Mutating an antibody Fv against a hemerythrin-like domain-containing protein

Target sequence: MTLSVPQCAPALAPDLQLGHPEVDTIHAEYVQLLDLTDSATDEAFVAALDTWIAHTEQHFAQEESWMEATNFGPRHCHTGHHRHVLEVAGLVRAKIVDEGRFDLGRRLVSEAREWFTHHVATMDSMMVNHLREHGIAHAA

Starting Fv: VH: QITLKESGPTLVKPTQTLTLTCTVSGFSATDAALHWIRQPPGKALEWLGVIGLSGETEYNAAFMSRLTITKDNSKNQVVLTMNNMDPVDTATYYCARYSLLEFYFLYWGQGTLVTVSS VL: DIQMTQSPSSLSASVGDRVTITCKASQDIDTLVAWYQQKPGKAPKLLIYDSAFRHTGVPDRFSGSGYGTDFTFTISSLQPEDIATYFCQQTFTISATFGQGTKLEIK

A model of the two together, with the target as the first chain:
Amino acid sequence: MTLSVPQCAPALAPDLQLGHPEVDTIHAEYVQLLDLTDSATDEAFVAALDTWIAHTEQHFAQEESWMEATNFGPRHCHTGHHRHVLEVAGLVRAKIVDEGRFDLGRRLVSEAREWFTHHVATMDSMMVNHLREHGIAHAA
Amino acid sequence: QITLKESGPTLVKPTQTLTLTCTVSGFSATDAALHWIRQPPGKALEWLGVIGLSGETEYNAAFMSRLTITKDNSKNQVVLTMNNMDPVDTATYYCARYSLLEFYFLYWGQGTLVTVSS
Amino acid sequence: DIQMTQSPSSLSASVGDRVTITCKASQDIDTLVAWYQQKPGKAPKLLIYDSAFRHTGVPDRFSGSGYGTDFTFTISSLQPEDIATYFCQQTFTISATFGQGTKLEIK
């Protein structure tokens, strides 16, 4: 069973909103998928995690495309952290599948939630402000 | 409940090889990148190297010719080996770990002072 | 490698004073700085990460700010238990680089 993103994404907490509708929607979906993975039984965990990983890959690719298109100065820093998150997620997934390490998977979910809060408040905030200055933002 | 503890000799003679062991509890050594960091008395912290989840190592270029980090998974331990010790290598040696996704150290061992003297 | 230059190397202040410590990175590291407190004979303790976020349980008097290459750590009202050495660290790469430390003493 593959978990899908709900047709109406849940509201993103106000302190996580950046005022960019497309970014805020993608970020709300990230949080929702992480919540679904957090609440999944061990039997459903890898499927939920895989849905979150796939969404996160698309999310990061979109942000990186926007940063490159606008020559965003700190983009190498963003890309480096994006790569690290996905690399660790892949290694943890393998440990779940090969060794039954659901405890490590649940630790990853907890840390990904905290990482996201800080990443949004810092790196993504700066990115969104830059995108607005260069005409890629949607009207608020 | 996560702890790290360094153990090994506190006195080493010049030219000898230092071997330090970091024993992890509350978490498996295979589940985290584990780092060695040292601090000469009264001086800054110096990062020595890391062994990652898959066993890959990275070392500080200044030490890489003398330095080996390995894991002993059966004992939940990470081992630092540093060849050709010199009095300037006198320091407190720490093992430490990052969180999974960030590059800051949440967990540190208590440290062990290693004195290198004749 | 990314160098972190910390100042001052030592600082004397009275209880209740505002204390400010700075770090400068040799390249743009965005907000990727952590600050640690180290008491004599003890391992460092994380206080601040991502330039401005307090780690769980860290008192509100500790704060950080900065972006790019210039970072600031502040104790808003110094307490007797805050006597320690403070270090910054770049958190941009897996190979950590630390500032030289600031030894904070009571006048």

The site lay mostly on the target's helices. In the starting model, heavy-chain L100 and L101 of CDR-H3 sat against a largely nonpolar patch around target V88 and L108, CDR-H1 reached target K95 and R101, and the light chain covered target C77, H81, H118 and T122. Structures and outcomes alike came from computational prediction, with nothing measured in a lab.

Numbering runs sequentially along each chain. Antibody residues are marked heavy-chain or light-chain, and unmarked residues belong to the target. Each trial was built on and compared with the best design so far, called the reference.

1. Light-chain L32->Y and F92->L scored above the starting design and became the reference. The CDR-L1 tyrosine kept the old leucine's contacts with C77, H81 and M123 and added a hydrogen bond to H81, which a leucine side chain cannot make. In CDR-L3, the smaller residue kept C77 but lost H76. The backbone of heavy-chain L101 also bonded to H81, so better pairing of this histidine may explain the gain.

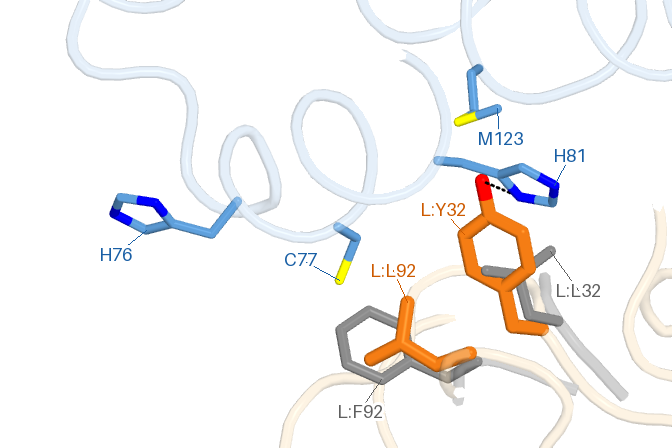
Light-chain L32->Y and F92->L near target H76, C77, H81 and M123, with old side chains gray, new ones orange and target residues blue. These views use one predicted model apiece and draw its polar contacts as dashes; the discussion ignores those that don't recur across predictions.

2. With heavy-chain A32->Y and S99->R, the modelled interaction got stronger, and both were kept. The CDR-H1 alanine had made no steady contact, whereas tyrosine reached far enough to hydrogen-bond to R107. In CDR-H3, a serine that only grazed E111 became an arginine forming salt bridges with E111 and E114. Either mutation could have supplied the benefit.

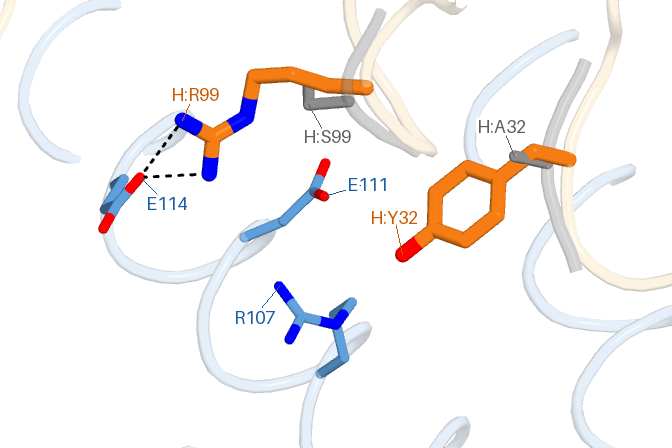
Heavy-chain S99->R and A32->Y beside target R107, E111 and E114.

3. Heavy-chain R99->Q and E102->S scored above the reference and were carried forward. Glutamine gave up both salt bridges, and serine lost the glutamate's contact with W115. Light-chain Y49, in the framework, switched its hydrogen bond from H118 to E114. These contacts do not readily explain the gain, but the salt bridges were dispensable in this combination.

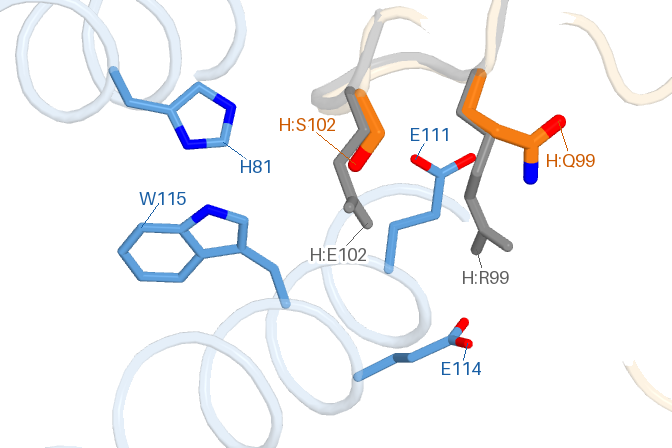
Heavy-chain R99->Q and E102->S with target H81, E111, E114 and W115.

4. Light-chain T31->H and F53->Q scored about level with the reference, which stayed in place. Histidine kept the contact with T122 and added a hydrogen bond to it. The CDR-L2 glutamine bonded to H118 but lost the phenylalanine's contact with T122, and light-chain Y32 left C77. The new bonds may simply have offset the lost packing.

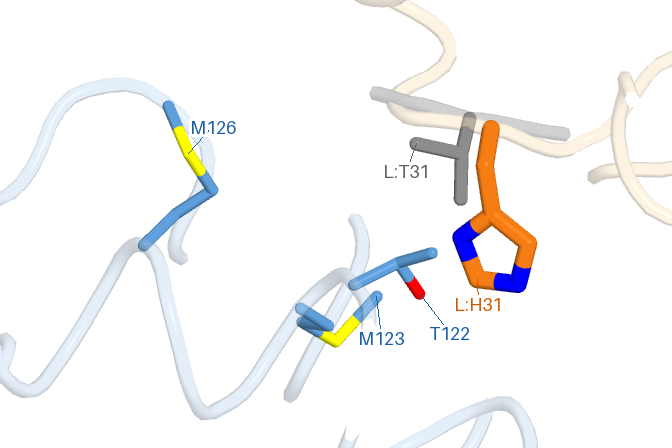
Light-chain T31->H beside target T122, M123 and M126.

5. Light-chain D30->M and T31->D made the modelled interaction stronger, giving a new reference. The pose shifted: where the old aspartate had touched P74 and C77, methionine lay against T122, M123 and M126, a surface suited to a flexible nonpolar side chain. The new aspartate hydrogen-bonded to H118, replacing the threonine's contact with T122. Light-chain Y32 left C77, met H118 and bonded to T122, while light-chain Y49 lost E114 and H118. The benefit may have come from this whole reseating of CDR-L1.

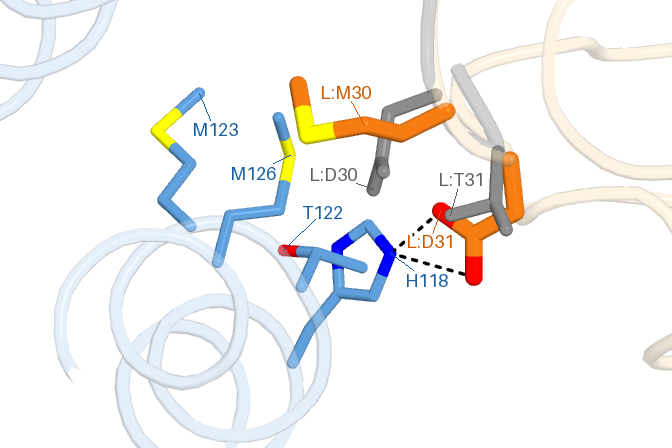
Light-chain D30->M and T31->D near target H118, T122, M123 and M126, with the old binder laid onto the new pose.

6. Heavy-chain Y32->N and light-chain L92->D scored below the reference and were dropped. The tyrosine by now only brushed L104, R107 and E111, and asparagine made a hydrogen bond to R107. Aspartate kept the leucine's backbone bond to H81 and added a side-chain bond, but lost C77. The pose shifted too, costing heavy-chain T30 its bond to K95, heavy-chain S54 its contact with L91, and heavy-chain L101 its contact with W115. Those losses plausibly outweighed the local gains.

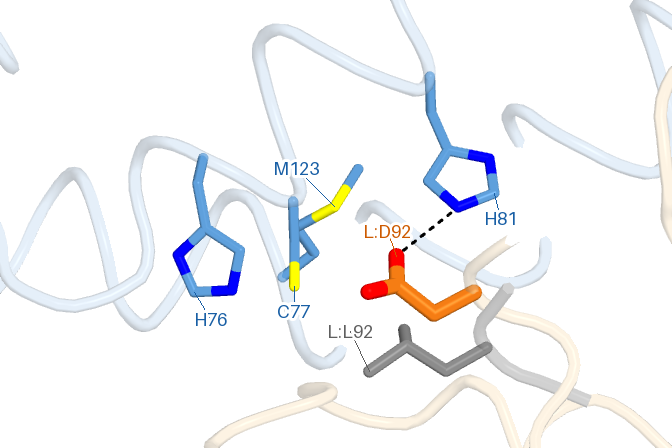
Light-chain L92->D with target H76, C77, H81 and M123.

7. Heavy-chain Y32->A together with light-chain Y32->N weakened the modelled interaction, so neither was kept. The alanine removed only glancing contacts. The light-chain tyrosine, however, had rested against H81, H118, T122 and M123 and bonded to T122, while asparagine scarcely reached H118. Losing that ring was the likelier cause, though the two mutations were not separated.

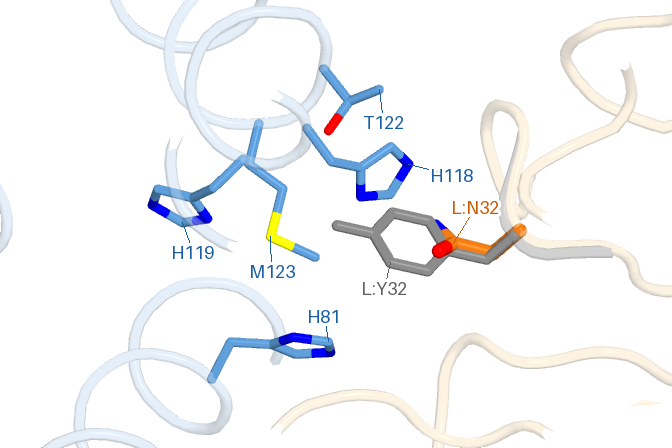
Light-chain Y32->N among target H81, H118, H119, T122 and M123.

8. Heavy-chain D31->E and F103->T scored far below the reference and were discarded. The CDR-H1 aspartate had formed salt bridges with both K95 and R101; the longer glutamate kept R101 and the contact with L104 but lost K95. In CDR-H3, threonine made no steady contact where phenylalanine had leaned on H84. Both the acid's reach and the aromatic packing may have mattered.

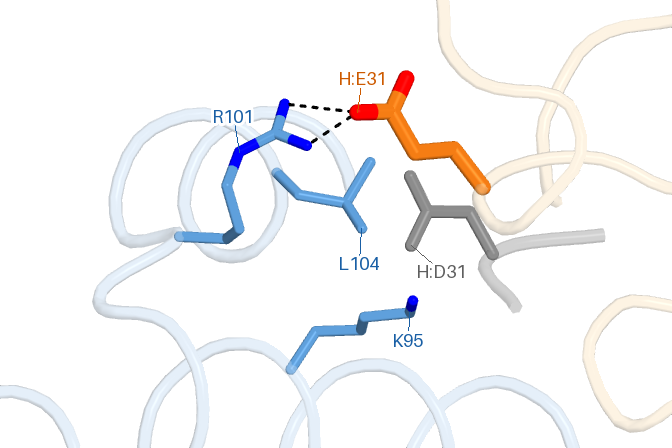
Heavy-chain D31->E beside target K95, R101 and L104.

9. After heavy-chain D31->L and light-chain D50->S, the modelled interaction was weaker and the reference stood. Leucine touched K95 and L104 but could form neither salt bridge. Heavy-chain T30 also lost its bond to K95, and heavy-chain S54 left L91. Because the CDR-L2 serine still touched H118 as aspartate had, the missing heavy-chain charge seemed the more probable cause.

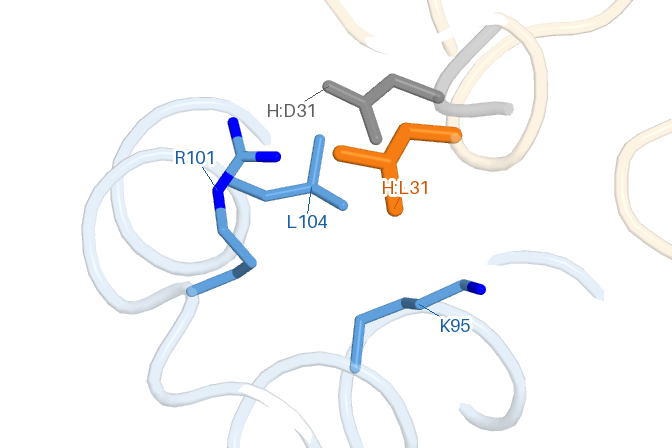
Heavy-chain D31->L beside target K95, R101 and L104.

10. Heavy-chain S54->D and L100->R scored below the reference and were set aside. The CDR-H2 position touched L91 either way. Arginine gained a salt bridge with E111 but lost the leucine's contacts with R107 and L108 and its backbone bond to E111. Neighbouring heavy-chain L101 lost L108 and its own backbone bond, and heavy-chain D31 lost its bridge to K95. An ion pair apparently could not make up for a less snugly seated loop.

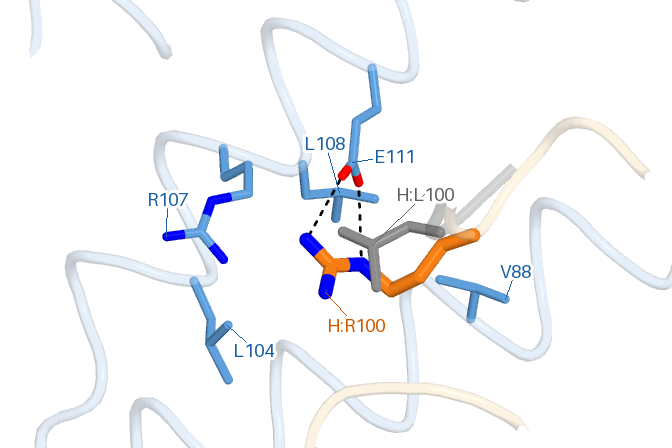
Heavy-chain L100->R among target V88, L104, R107, L108 and E111.

11. Pairing heavy-chain L100->R with heavy-chain F103->H made the modelled interaction much weaker, and the pair was rejected. Arginine again bridged to E111 while L108 and both backbone bonds to E111 were given up, and this time it sat near the like-charged R107. Histidine only skimmed H81 and H84. The larger drop than in trial 10 suggested a role for the phenylalanine, although heavy-chain position 54 also differed between them.

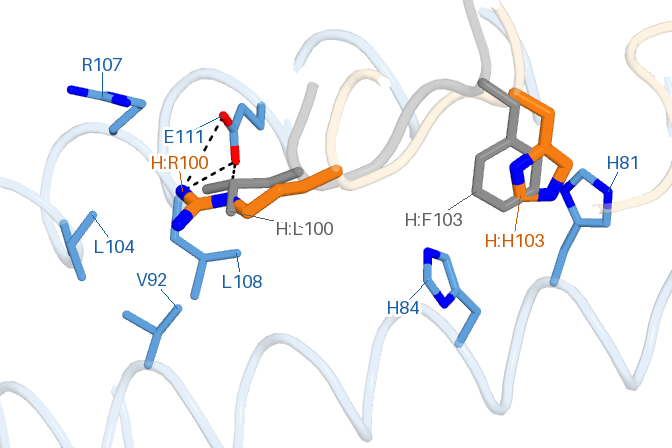
Heavy-chain L100->R and F103->H with target H81, H84, V92, L104, R107, L108 and E111.

12. Heavy-chain S28->L and Q99->G left the modelled interaction essentially unchanged and were not adopted. Before and after, the first position only grazed R101 and the second only grazed E111. Heavy-chain F103 picked up a contact with H81, with no evident benefit. Such marginal side chains probably contributed little.

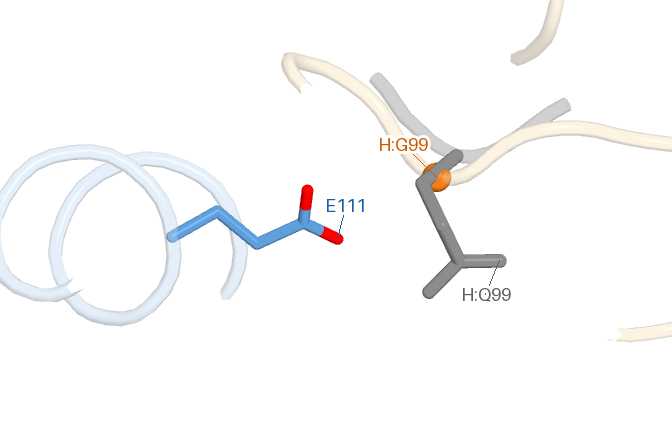
Heavy-chain Q99->G beside target E111.

13. Light-chain M30->D and Y32->L, both returns to starting residues, scored below the reference and were dropped. Aspartate bonded to H78 and still touched M123, but lost T122 and M126. Leucine met only H119 in place of the tyrosine's broad footprint. Light-chain D31 also lost H118, and renewed contacts from light-chain Y49 to E114 and H118 apparently did not compensate. This fitted the idea that the CDR-L1 residues worked together.

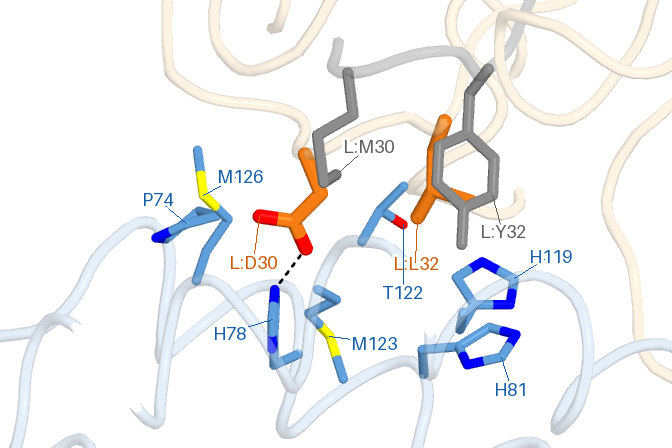
Light-chain M30->D and Y32->L with target P74, H78, H81, H119, T122, M123 and M126.

14. Heavy-chain D31->T and L101->Y scored far below the reference, which was retained. Threonine kept L104 but lost both salt bridges. Tyrosine preserved the leucine's contacts with V85, V88, L108, E111, A112 and W115 and added a hydrogen bond to the V85 backbone, while heavy-chain L100 lost L104. A bulky, polar-tipped ring may have suited this pocket poorly, but the contacts showed no clear fault, and the lost charge could account for much of the drop.

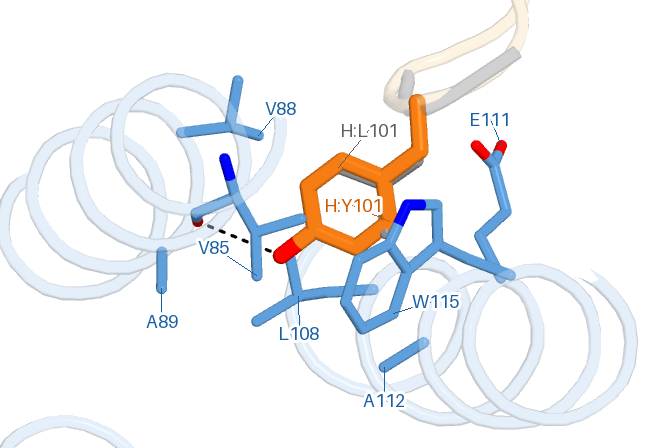
Heavy-chain L101->Y among target V85, V88, A89, L108, E111, A112 and W115.

15. With heavy-chain D31->Y and L100->K, the modelled interaction became much weaker, and neither was kept. Tyrosine lay against L91 and K95 without the salt bridges. Lysine retained only the backbone bond to H84, losing all the leucine's packing, and heavy-chain L101 lost L108. Disturbing the charged and nonpolar patches together probably explained the size of the fall.

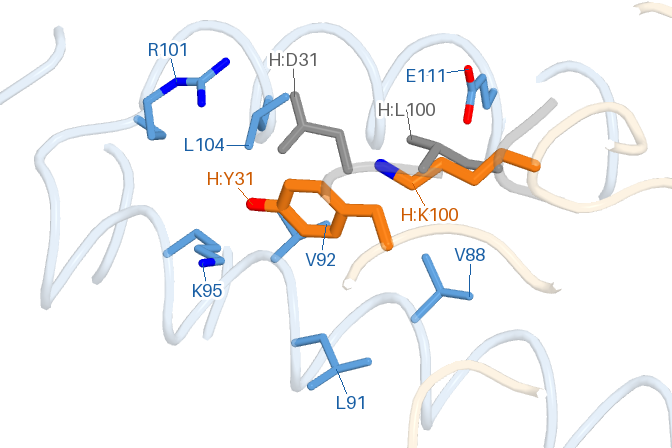
Heavy-chain L100->K and D31->Y with target V88, L91, V92, K95, R101, L104 and E111.

The best design overall came from trial 5 and scored far above the start, with a confidently predicted interface. It carried heavy-chain A32->Y, S99->Q and E102->S, plus light-chain D30->M, T31->D, L32->Y and F92->L.

Final Fv: VH: QITLKESGPTLVKPTQTLTLTCTVSGFSATDYALHWIRQPPGKALEWLGVIGLSGETEYNAAFMSRLTITKDNSKNQVVLTMNNMDPVDTATYYCARYQLLSFYFLYWGQGTLVTVSS VL: DIQMTQSPSSLSASVGDRVTITCKASQDIMDYVAWYQQKPGKAPKLLIYDSAFRHTGVPDRFSGSGYGTDFTFTISSLQPEDIATYFCQQTLTISATFGQGTKLEIK

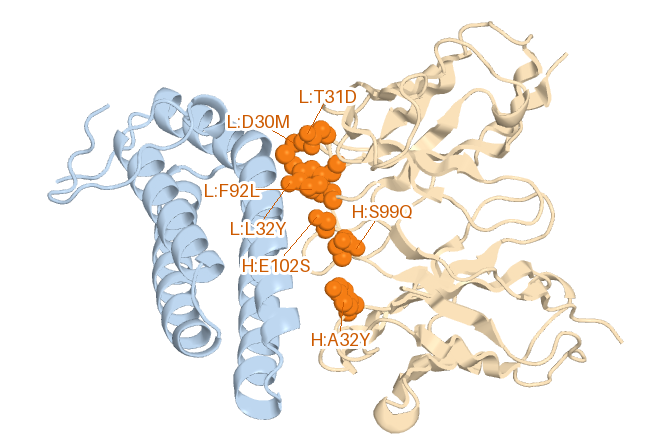
The whole final complex, with the target pale blue, the binder pale orange and side chains that differ from the start as orange spheres.

Since mutations came in pairs, preferences at single positions are inferences. The predictions favored a nonpolar core, with leucines at heavy-chain 100 and 101 covering V85, V88, L108 and W115 and their backbones bonded to E111. Around it, they favored aspartate at heavy-chain 31 between K95 and R101, and phenylalanine at heavy-chain 103 against H84. In CDR-L1, they favored light-chain M30 against M123 and M126, light-chain D31 bonded to H118, and the large ring of light-chain Y32 spanning H81 to T122. Heavy-chain 28 and 99 appeared tolerant.

The changes to avoid, by these predictions, were a positive charge at heavy-chain 100, replacement of heavy-chain D31 even by glutamate, polar substitutes for heavy-chain F103, smaller residues at light-chain 32, and possibly extra bulk at heavy-chain 101. New hydrogen bonds or salt bridges did not pay off when the CDR-H3 leucines lost packing in the same design.